The target is an acyl carrier protein from Clostridia.

Target sequence: MSCADKVKELIAKQLNKPVADITEEKDVKVDLGADSLDVVDMIMSFEDEFGISVPDEEAVNIKTVGDIIKLIDEKASK

Starting nanobody, numbered sequentially along the chain: QVQLQESGGGLVQAGGSLRLSCAASGSISKYAKTGWYRQAPGKQRELLASIYSNGRTNYADSVKDRFTISRDNAKNTVYLQINSLKPEDTAVYYCNSLYIDYSGDLEAYWGQGTQVTVSS

A model of the two together, with the target as the first chain:
Amino acid sequence: MSCADKVKELIAKQLNKPVADITEEKDVKVDLGADSLDVVDMIMSFEDEFGISVPDEEAVNIKTVGDIIKLIDEKASK
Amino acid sequence: QVQLQESGGGLVQAGGSLRLSCAASGSISKYAKTGWYRQAPGKQRELLASIYSNGRTNYADSVKDRFTISRDNAKNTVYLQINSLKPEDTAVYYCNSLYIDYSGDLEAYWGQGTQVTVSS
Repeated sequence: MSCADKVKELIAKQLNKPVADITEEKDVKVDLGADSLDVVDMIMSFEDEFGISVPDEEAVNIKTVGDIIKLIDEKASK
Repeated sequence: QVQLQESGGGLVQAGGSLRLSCAASGSISKYAKTGWYRQAPGKQRELLASIYSNGRTNYADSVKDRFTISRDNAKNTVYLQINSLKPEDTAVYYCNSLYIDYSGDLEAYWGQGTQVTVSS
């Protein structure tokens, strides 16, 4: 399972949405209905799944699913 | 607005320990997360440890066996216990806390930093 596929699966589970709705252009708050606590919970899940640490300034700047995938790819490839 | 104050830094010999504190004050909203960072001269700031409002913690690989993050919710204070200190741990240590304001927005706040100097 690719990094992108796993990210989408985790977002879908967190937000209780079909995985098919979780596409890279979607904004997690505006398009997918996440609130700020959901975003924080997502970050925690990504850190666990991928064994990474996400700086707080990067966390607050997350908007789209694509932003998340890029961030995870960057941190996982250290 | 939330204000963060670090304390507990100082000069310590290699092998020693310090306990850093990050105390929050002001108009405290809903707590979400704290990260402890450090920045040595000429280097980028690096994230060392995080603690979430539910008590979950995360550590950078470089420090996970020597550093421990914890929170006293009643005092709105996050601690970083830093053990087995080495000269390369010399840096200014900062905390950053995320709060959810009354509009629902995620806001980040920085402390001013506390100097840790480890002598050989």

All structures and binding outcomes here were computed, and none was measured in an experiment.

## Trial 1: position 52

Arginine in place of the nanobody's Tyr52, in CDR2, was predicted to weaken binding greatly. The tyrosine had rested against the target's Val40 and Met44 and hydrogen-bonded to Glu47. Arginine kept the nonpolar contacts but traded that bond for a salt bridge to the target's Asp41, and the nanobody's Lys33 and Asn58 lost hydrogen bonds too. The new charge pair apparently could not replace a ring reaching Glu47.

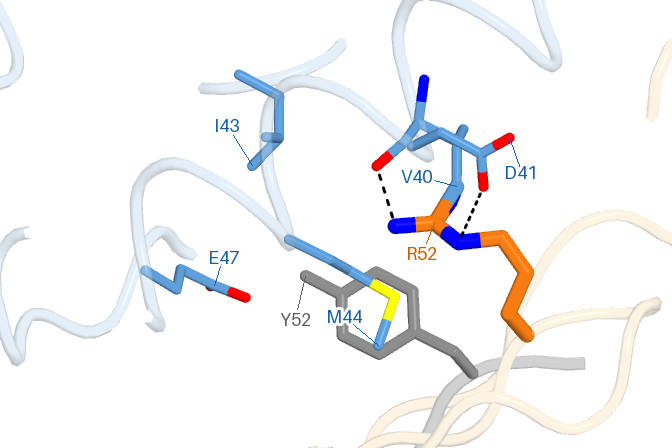
Arginine in place of Tyr52 near target Val40, Asp41, Met44 and Glu47, with the old side chain gray, the new one orange and the target blue. The close-ups each come from a single predicted structure, whose polar contacts are dashed; the text follows the consensus of the predictions, so the two can differ.

## Trial 2: positions 52, 105 and 108

Tryptophan in place of Tyr52, glutamate in place of Asp105 and serine in place of Ala108 left predicted binding essentially unchanged. Tryptophan preserved the bond to the target's Glu47 and extended the contact to Ile43, suggesting that another hydrogen-bonding aromatic can serve here. In CDR3, Glu105 paired with the target's Lys29 and Ser108 met its Val60. The starting design remained the parent.

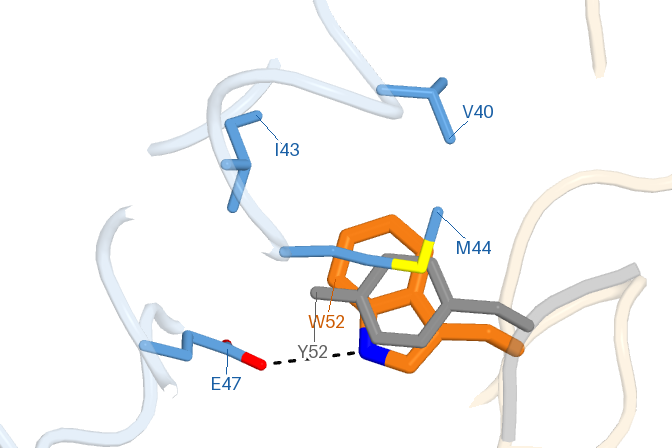
Tryptophan in place of Tyr52, beside target Val40, Ile43, Met44 and Glu47.

## Trial 3: positions 59 and 98

Tryptophan in place of Tyr59, with methionine in place of Leu98, was computed to be highly unfavorable. Either ring at CDR2 position 59 only grazed the target's Ser53, and methionine in CDR3 touched the target's Asp56 and Val60 just as leucine had. The contacts do not explain this loss.

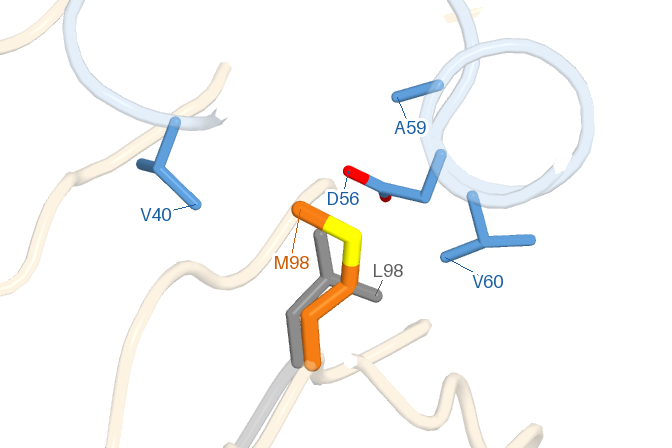
Methionine in place of Leu98, near target Asp56 and Val60.

## Trial 4: position 32

Isoleucine in place of Ala32, in CDR1, was predicted to strengthen binding. Both residues touched the target's Val40, but the larger branched side chain probably covered that nonpolar surface better, even though the nanobody's Tyr52 no longer reached it. The nanobody's Lys30 also gained contact with target Leu37, and Lys33 a salt bridge to target Glu47. This design became the parent.

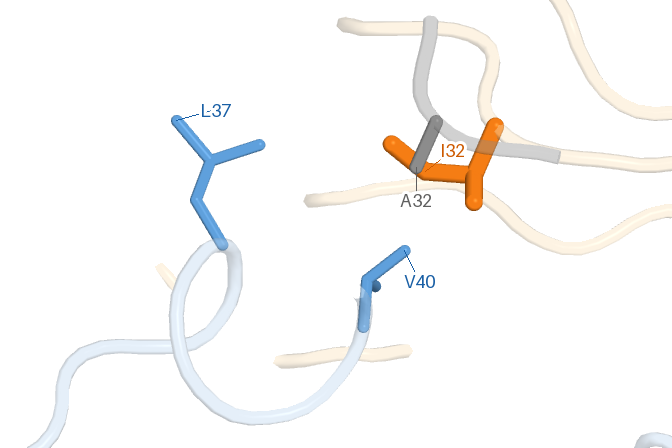
Isoleucine in place of Ala32, beside target Leu37 and Val40.

## Trial 5: position 105

Glutamate in place of Asp105, this time alone, made no appreciable difference to predicted binding. Aspartate had skimmed the target's Lys29 and Ser36, while glutamate skimmed only Ser36. The longer acid formed no salt bridge here, and the parent was retained.

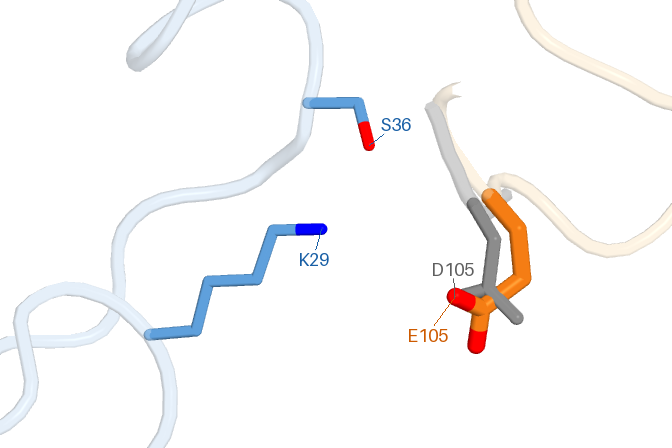
Glutamate in place of Asp105, with target Lys29 and Ser36.

## Trial 6: positions 98, 100 and 106

Tyrosine in place of Leu98, valine in place of Ile100 and phenylalanine in place of Leu106 were together computed to be very unfavorable. In the parent, these CDR3 residues had met the target's Asp56 (Leu98), Ser36 and Leu37 (Ile100), and Val40 and Val60 (Leu106). The variant could not be placed reliably on the target, so any explanation based on poor fit is tentative.

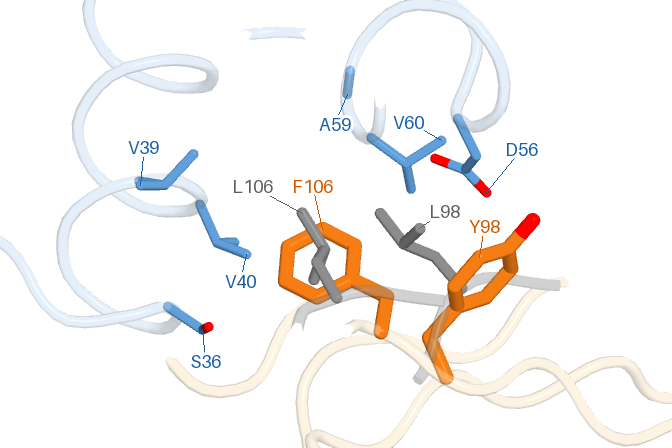
Phenylalanine in place of Leu106 and tyrosine in place of Leu98, near target Val40, Asp56 and Val60.

## Trial 7: positions 98 and 106

Predicted binding weakened sharply with isoleucine in place of Leu98 and alanine in place of Leu106. Again, no dependable binding arrangement emerged. Alanine was probably too short to span the target's Val40 and Val60 as leucine had, but altered branching beside the target's Asp56 could also have contributed.

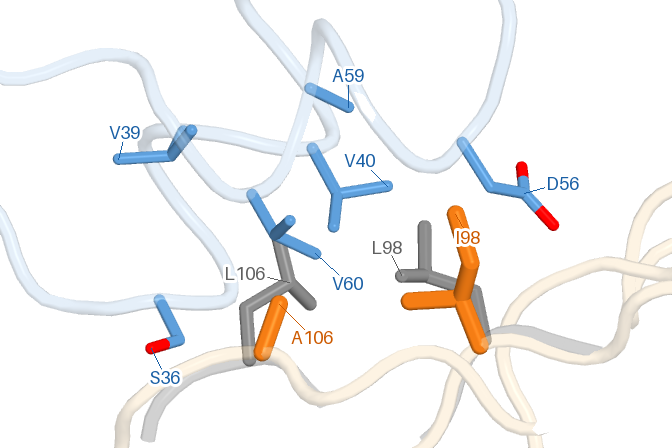
Alanine in place of Leu106 and isoleucine in place of Leu98, overlaid on the parent's pose near target Val40, Asp56 and Val60.

## Trial 8: position 31

Phenylalanine in place of Tyr31, in CDR1, was computed to be unfavorable. Neither residue made lasting contact with the target, so the interface offers no explanation. The missing hydroxyl may have supported the loop's shape.

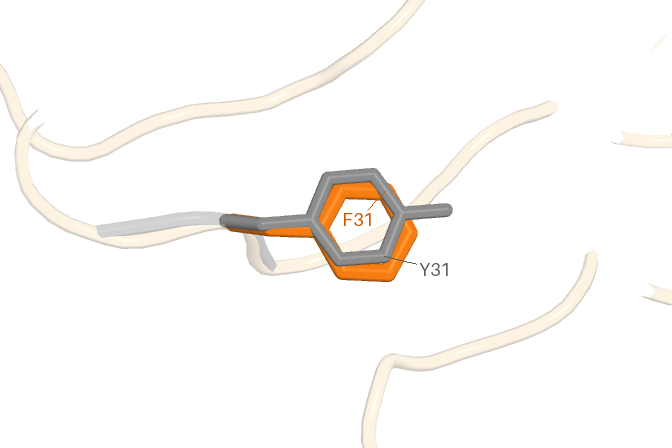
Phenylalanine in place of Tyr31, with no target residue near enough to show.

## Trial 9: positions 35 and 108

Serine in place of Gly35 and asparagine in place of Ala108 were jointly predicted to strengthen binding. Glycine, at the end of CDR1, had hardly reached the target's Asp56, whereas serine hydrogen-bonded to it, and the nanobody's framework Tyr37 gained a bond to it as well. Asn108 settled against the target's Val60, which alanine had only brushed. Either mutation could have driven the gain, and both entered the parent.

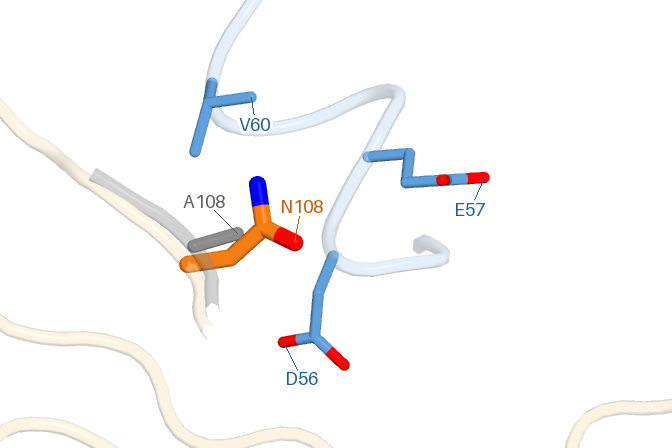
Asparagine in place of Ala108, beside target Asp56, Glu57 and Val60.

## Trial 10: position 100

Methionine in place of Ile100 was predicted to weaken binding substantially. Isoleucine had lain against the target's Ser36 and Leu37, but methionine kept only Leu37. The nanobody's Leu106 also lost its backbone hydrogen bond to target Ser36 and its contact with target Val60. The stiffer, branched isoleucine may have held this stretch of CDR3 in position.

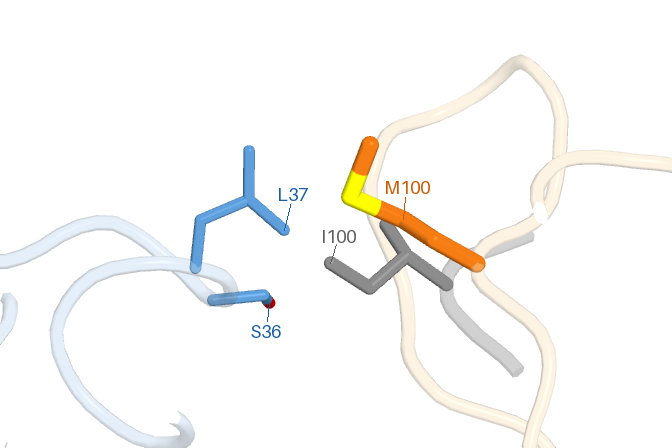
Methionine in place of Ile100, next to target Ser36 and Leu37.

## Trial 11: positions 32 and 108

Alanine in place of Ile32, combined with tyrosine in place of Asn108, was computed to be strongly unfavorable. Alanine still touched the target's Val40, but it undid the mutation from trial 4. Tyrosine spread beyond the target's Val60 onto Asp56 and Glu57, while the nanobody's Ser35 and Tyr37 lost their hydrogen bonds to that aspartate. The ring may have crowded this polar site.

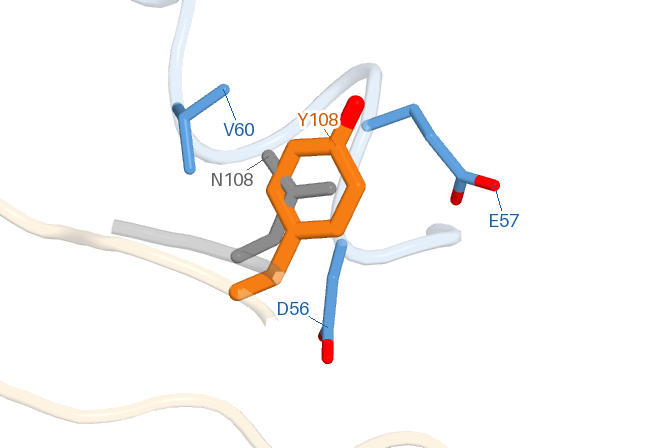
Tyrosine in place of Asn108, with target Asp56, Glu57 and Val60.

## Trial 12: positions 28, 30 and 105

Valine in place of Ile28, arginine in place of Lys30 and glutamate in place of Asp105 were computed to be favorable as a set. In CDR1, position 28 stayed clear of the target, and Arg30 kept the lysine's contact with target Leu37. Glu105 formed a salt bridge with target Lys29, and framework Arg45 gained one with target Glu57. These pairings plausibly helped, although glutamate alone had changed little in trial 5. All three mutations were carried forward.

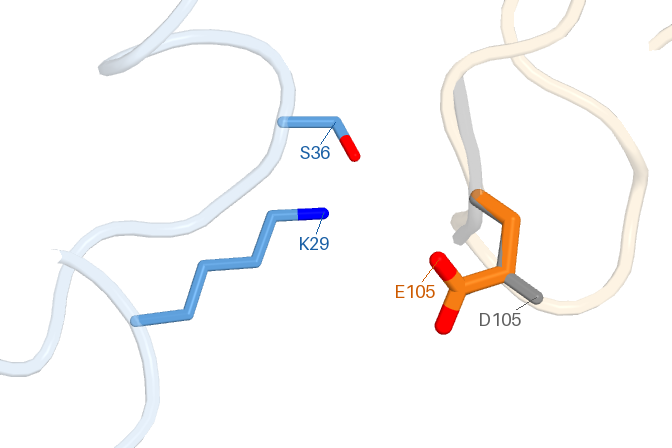
Glutamate in place of Asp105, shown with target Lys29 and Ser36.

## Trial 13: positions 32, 56 and 106

A large predicted weakening of binding followed alanine in place of Ile32, isoleucine in place of Arg56 and methionine in place of Leu106. Alanine scarcely reached the target's Val40. In CDR2, Ile56 still touched target Met44 but lacked arginine's hydrogen bond to its backbone and salt bridge to target Asp48. Met106 shifted from target Val40 toward Val39 and lost the backbone bond to Ser36. These effects could not be separated.

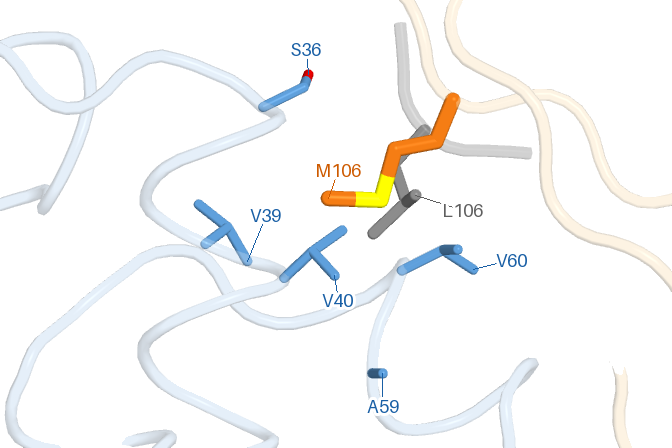
Methionine in place of Leu106, among target Ser36, Val39, Val40 and Val60.

## Trial 14: positions 30, 54 and 104

Isoleucine in place of Arg30, threonine in place of Asn54 and threonine in place of Gly104 were predicted to weaken binding. Ile30 lost arginine's contact with target Leu37, while position 54 in CDR2 remained marginal to target Met44. Thr104 kept glycine's backbone bond to target Ser36, but the nanobody's Leu106 lost its own, perhaps because a branched residue strained the CDR3 loop.

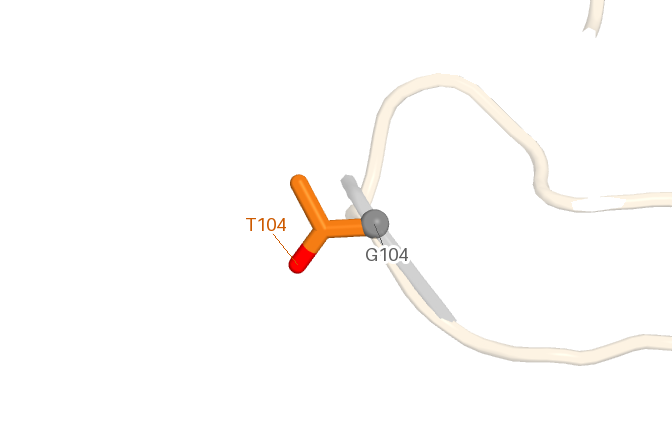
Threonine in place of Gly104, with no target residue within drawing range.

## Trial 15: positions 56 and 58

With asparagine in place of Arg56 and glutamine in place of Asn58, predicted binding held about level. Asn56 gave up arginine's contacts with the target's Met44 and Asp48, while Gln58 kept the hydrogen bond to target Glu47 and added one to Ser53. Either these CDR2 changes offset each other or the arginine mattered less than its contacts suggested. Neither was kept.

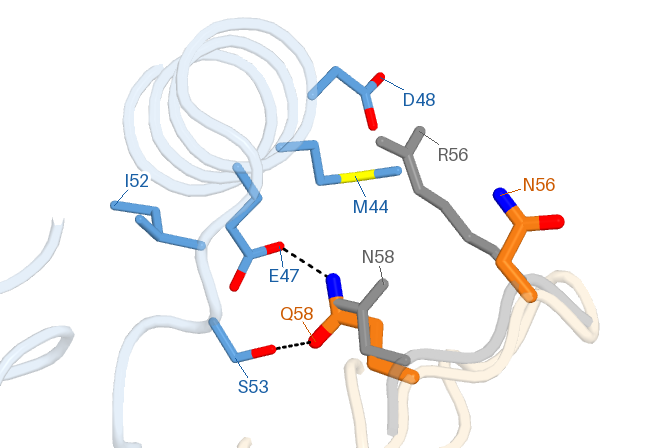
Glutamine in place of Asn58 and asparagine in place of Arg56, near target Met44, Glu47, Asp48 and Ser53.

## Trial 16: position 52

Threonine in place of Tyr52 was computed to be markedly unfavorable. The short side chain only brushed the target's Met44 and lost the bond to Glu47, and the nanobody's Asn58 and Lys33 lost bonds to target Glu47 and Val54, respectively. Taken with the arginine and tryptophan results, this suggested a need for a large ring that can donate a hydrogen bond.

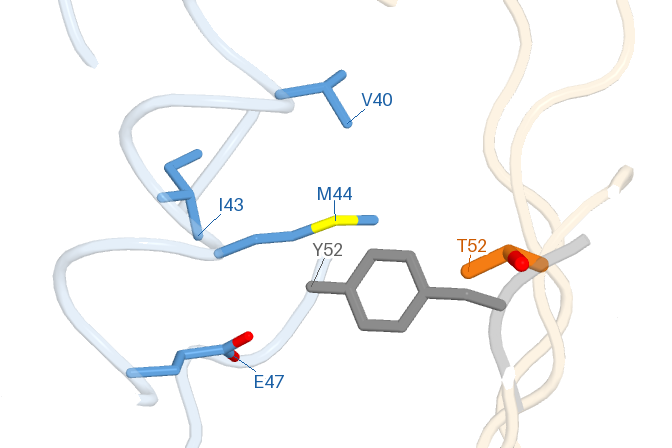
Threonine in place of Tyr52, facing target Val40, Ile43, Met44 and Glu47.

## Trial 17: positions 105 and 108

Aspartate in place of Glu105 and proline in place of Asn108 weakened predicted binding. The shorter acid lost the salt bridge to target Lys29, and proline kept contact with target Val60 but not Asp56. The bridge from framework Arg45 to target Glu57 also disappeared. Lost charge pairing or a stiffened backbone could have been responsible.

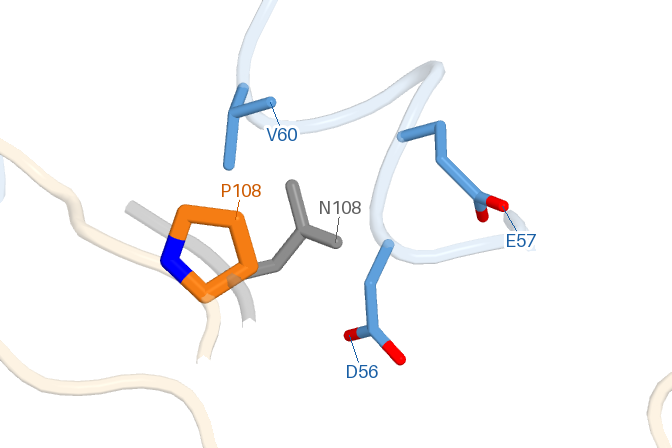
Proline in place of Asn108, near target Asp56, Glu57 and Val60.

## Trial 18: positions 58 and 104

Aspartate in place of Asn58, alongside isoleucine in place of Gly104, was predicted to weaken binding severely. Asparagine had hydrogen-bonded to the target's Glu47, whereas aspartate put a negative charge beside it. Ile104 retained the backbone bond to target Ser36. Repulsion was the likeliest cause, although losing the flexible glycine may have added to it.

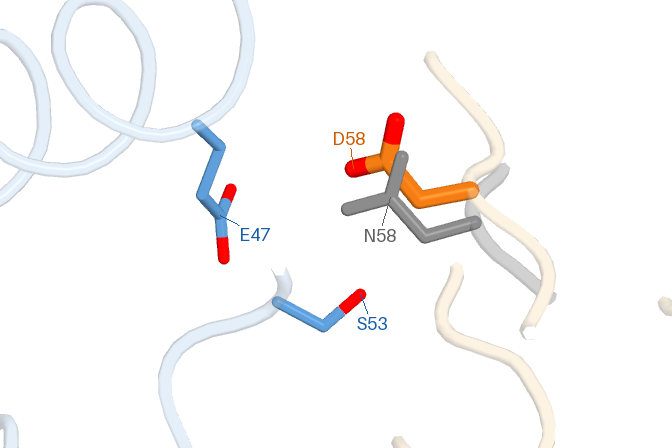
Aspartate in place of Asn58, with target Glu47 and Ser53.

## Trial 19: positions 96, 98 and 106

Isoleucine in place of Asn96, asparagine in place of Leu98 and tryptophan in place of Leu106 were computed to be highly unfavorable. In CDR3, Ile96 still touched target Asp56, and Asn98 added a hydrogen bond to it. Tryptophan extended leucine's contacts to target Val39, Ile43 and Ala59 but lost the backbone bond to Ser36. The nanobody's Lys33 also lost its bond to target Val54, so the broader coverage may have come with a poorer fit.

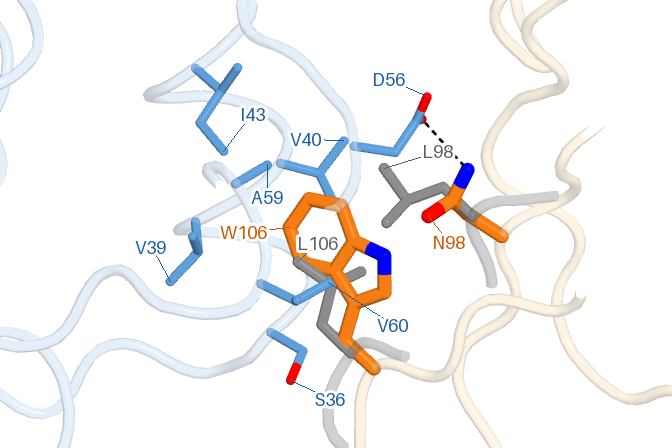
Tryptophan in place of Leu106 and asparagine in place of Leu98, near target Val39, Val40, Ile43, Asp56 and Val60.

## The resulting design

The best design came from trial 12 and was predicted to bind far more strongly than the start, with a confidently modelled interface. Its mutations were Val28, Arg30, Ile32, Ser35, Glu105 and Asn108.

Final sequence: QVQLQESGGGLVQAGGSLRLSCAASGSVSRYIKTSWYRQAPGKQRELLASIYSNGRTNYADSVKDRFTISRDNAKNTVYLQINSLKPEDTAVYYCNSLYIDYSGELENYWGQGTQVTVSS

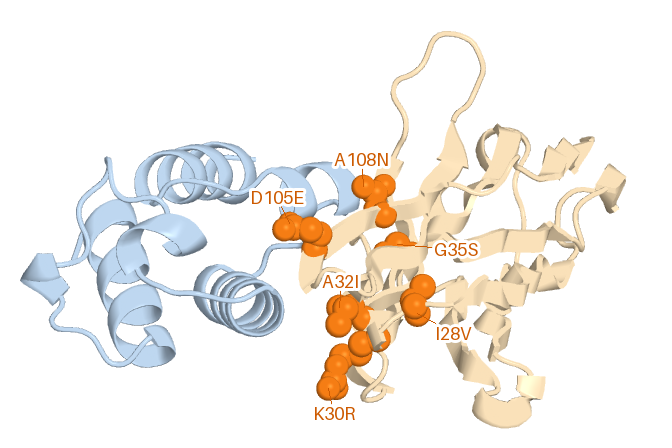
The final complex, with the target pale blue, the nanobody pale orange and the mutated side chains as orange spheres.

The predictions favored branched nonpolar side chains over the target's Leu37, Val40 and Val60, supplied by the nanobody's Ile100, Ile32 and Leu106. They also favored an aromatic hydrogen-bond donor at nanobody position 52, covering target Met44 and reaching Glu47, with a neutral amide at 58 beside it.

The preferred design surrounded target Asp56 with nanobody Lys33, Ser35 and Tyr37, and paired nanobody Glu105 and Arg45 with target Lys29 and Glu57, although these contributions were never isolated.

The predictions argued against shrinking position 32, putting arginine or threonine at 52 or methionine at 100, and removing Tyr31's hydroxyl. Evidence from combined mutations also discouraged an acid facing target Glu47, tyrosine or proline at nanobody position 108, and replacing Leu98, Gly104 or Leu106.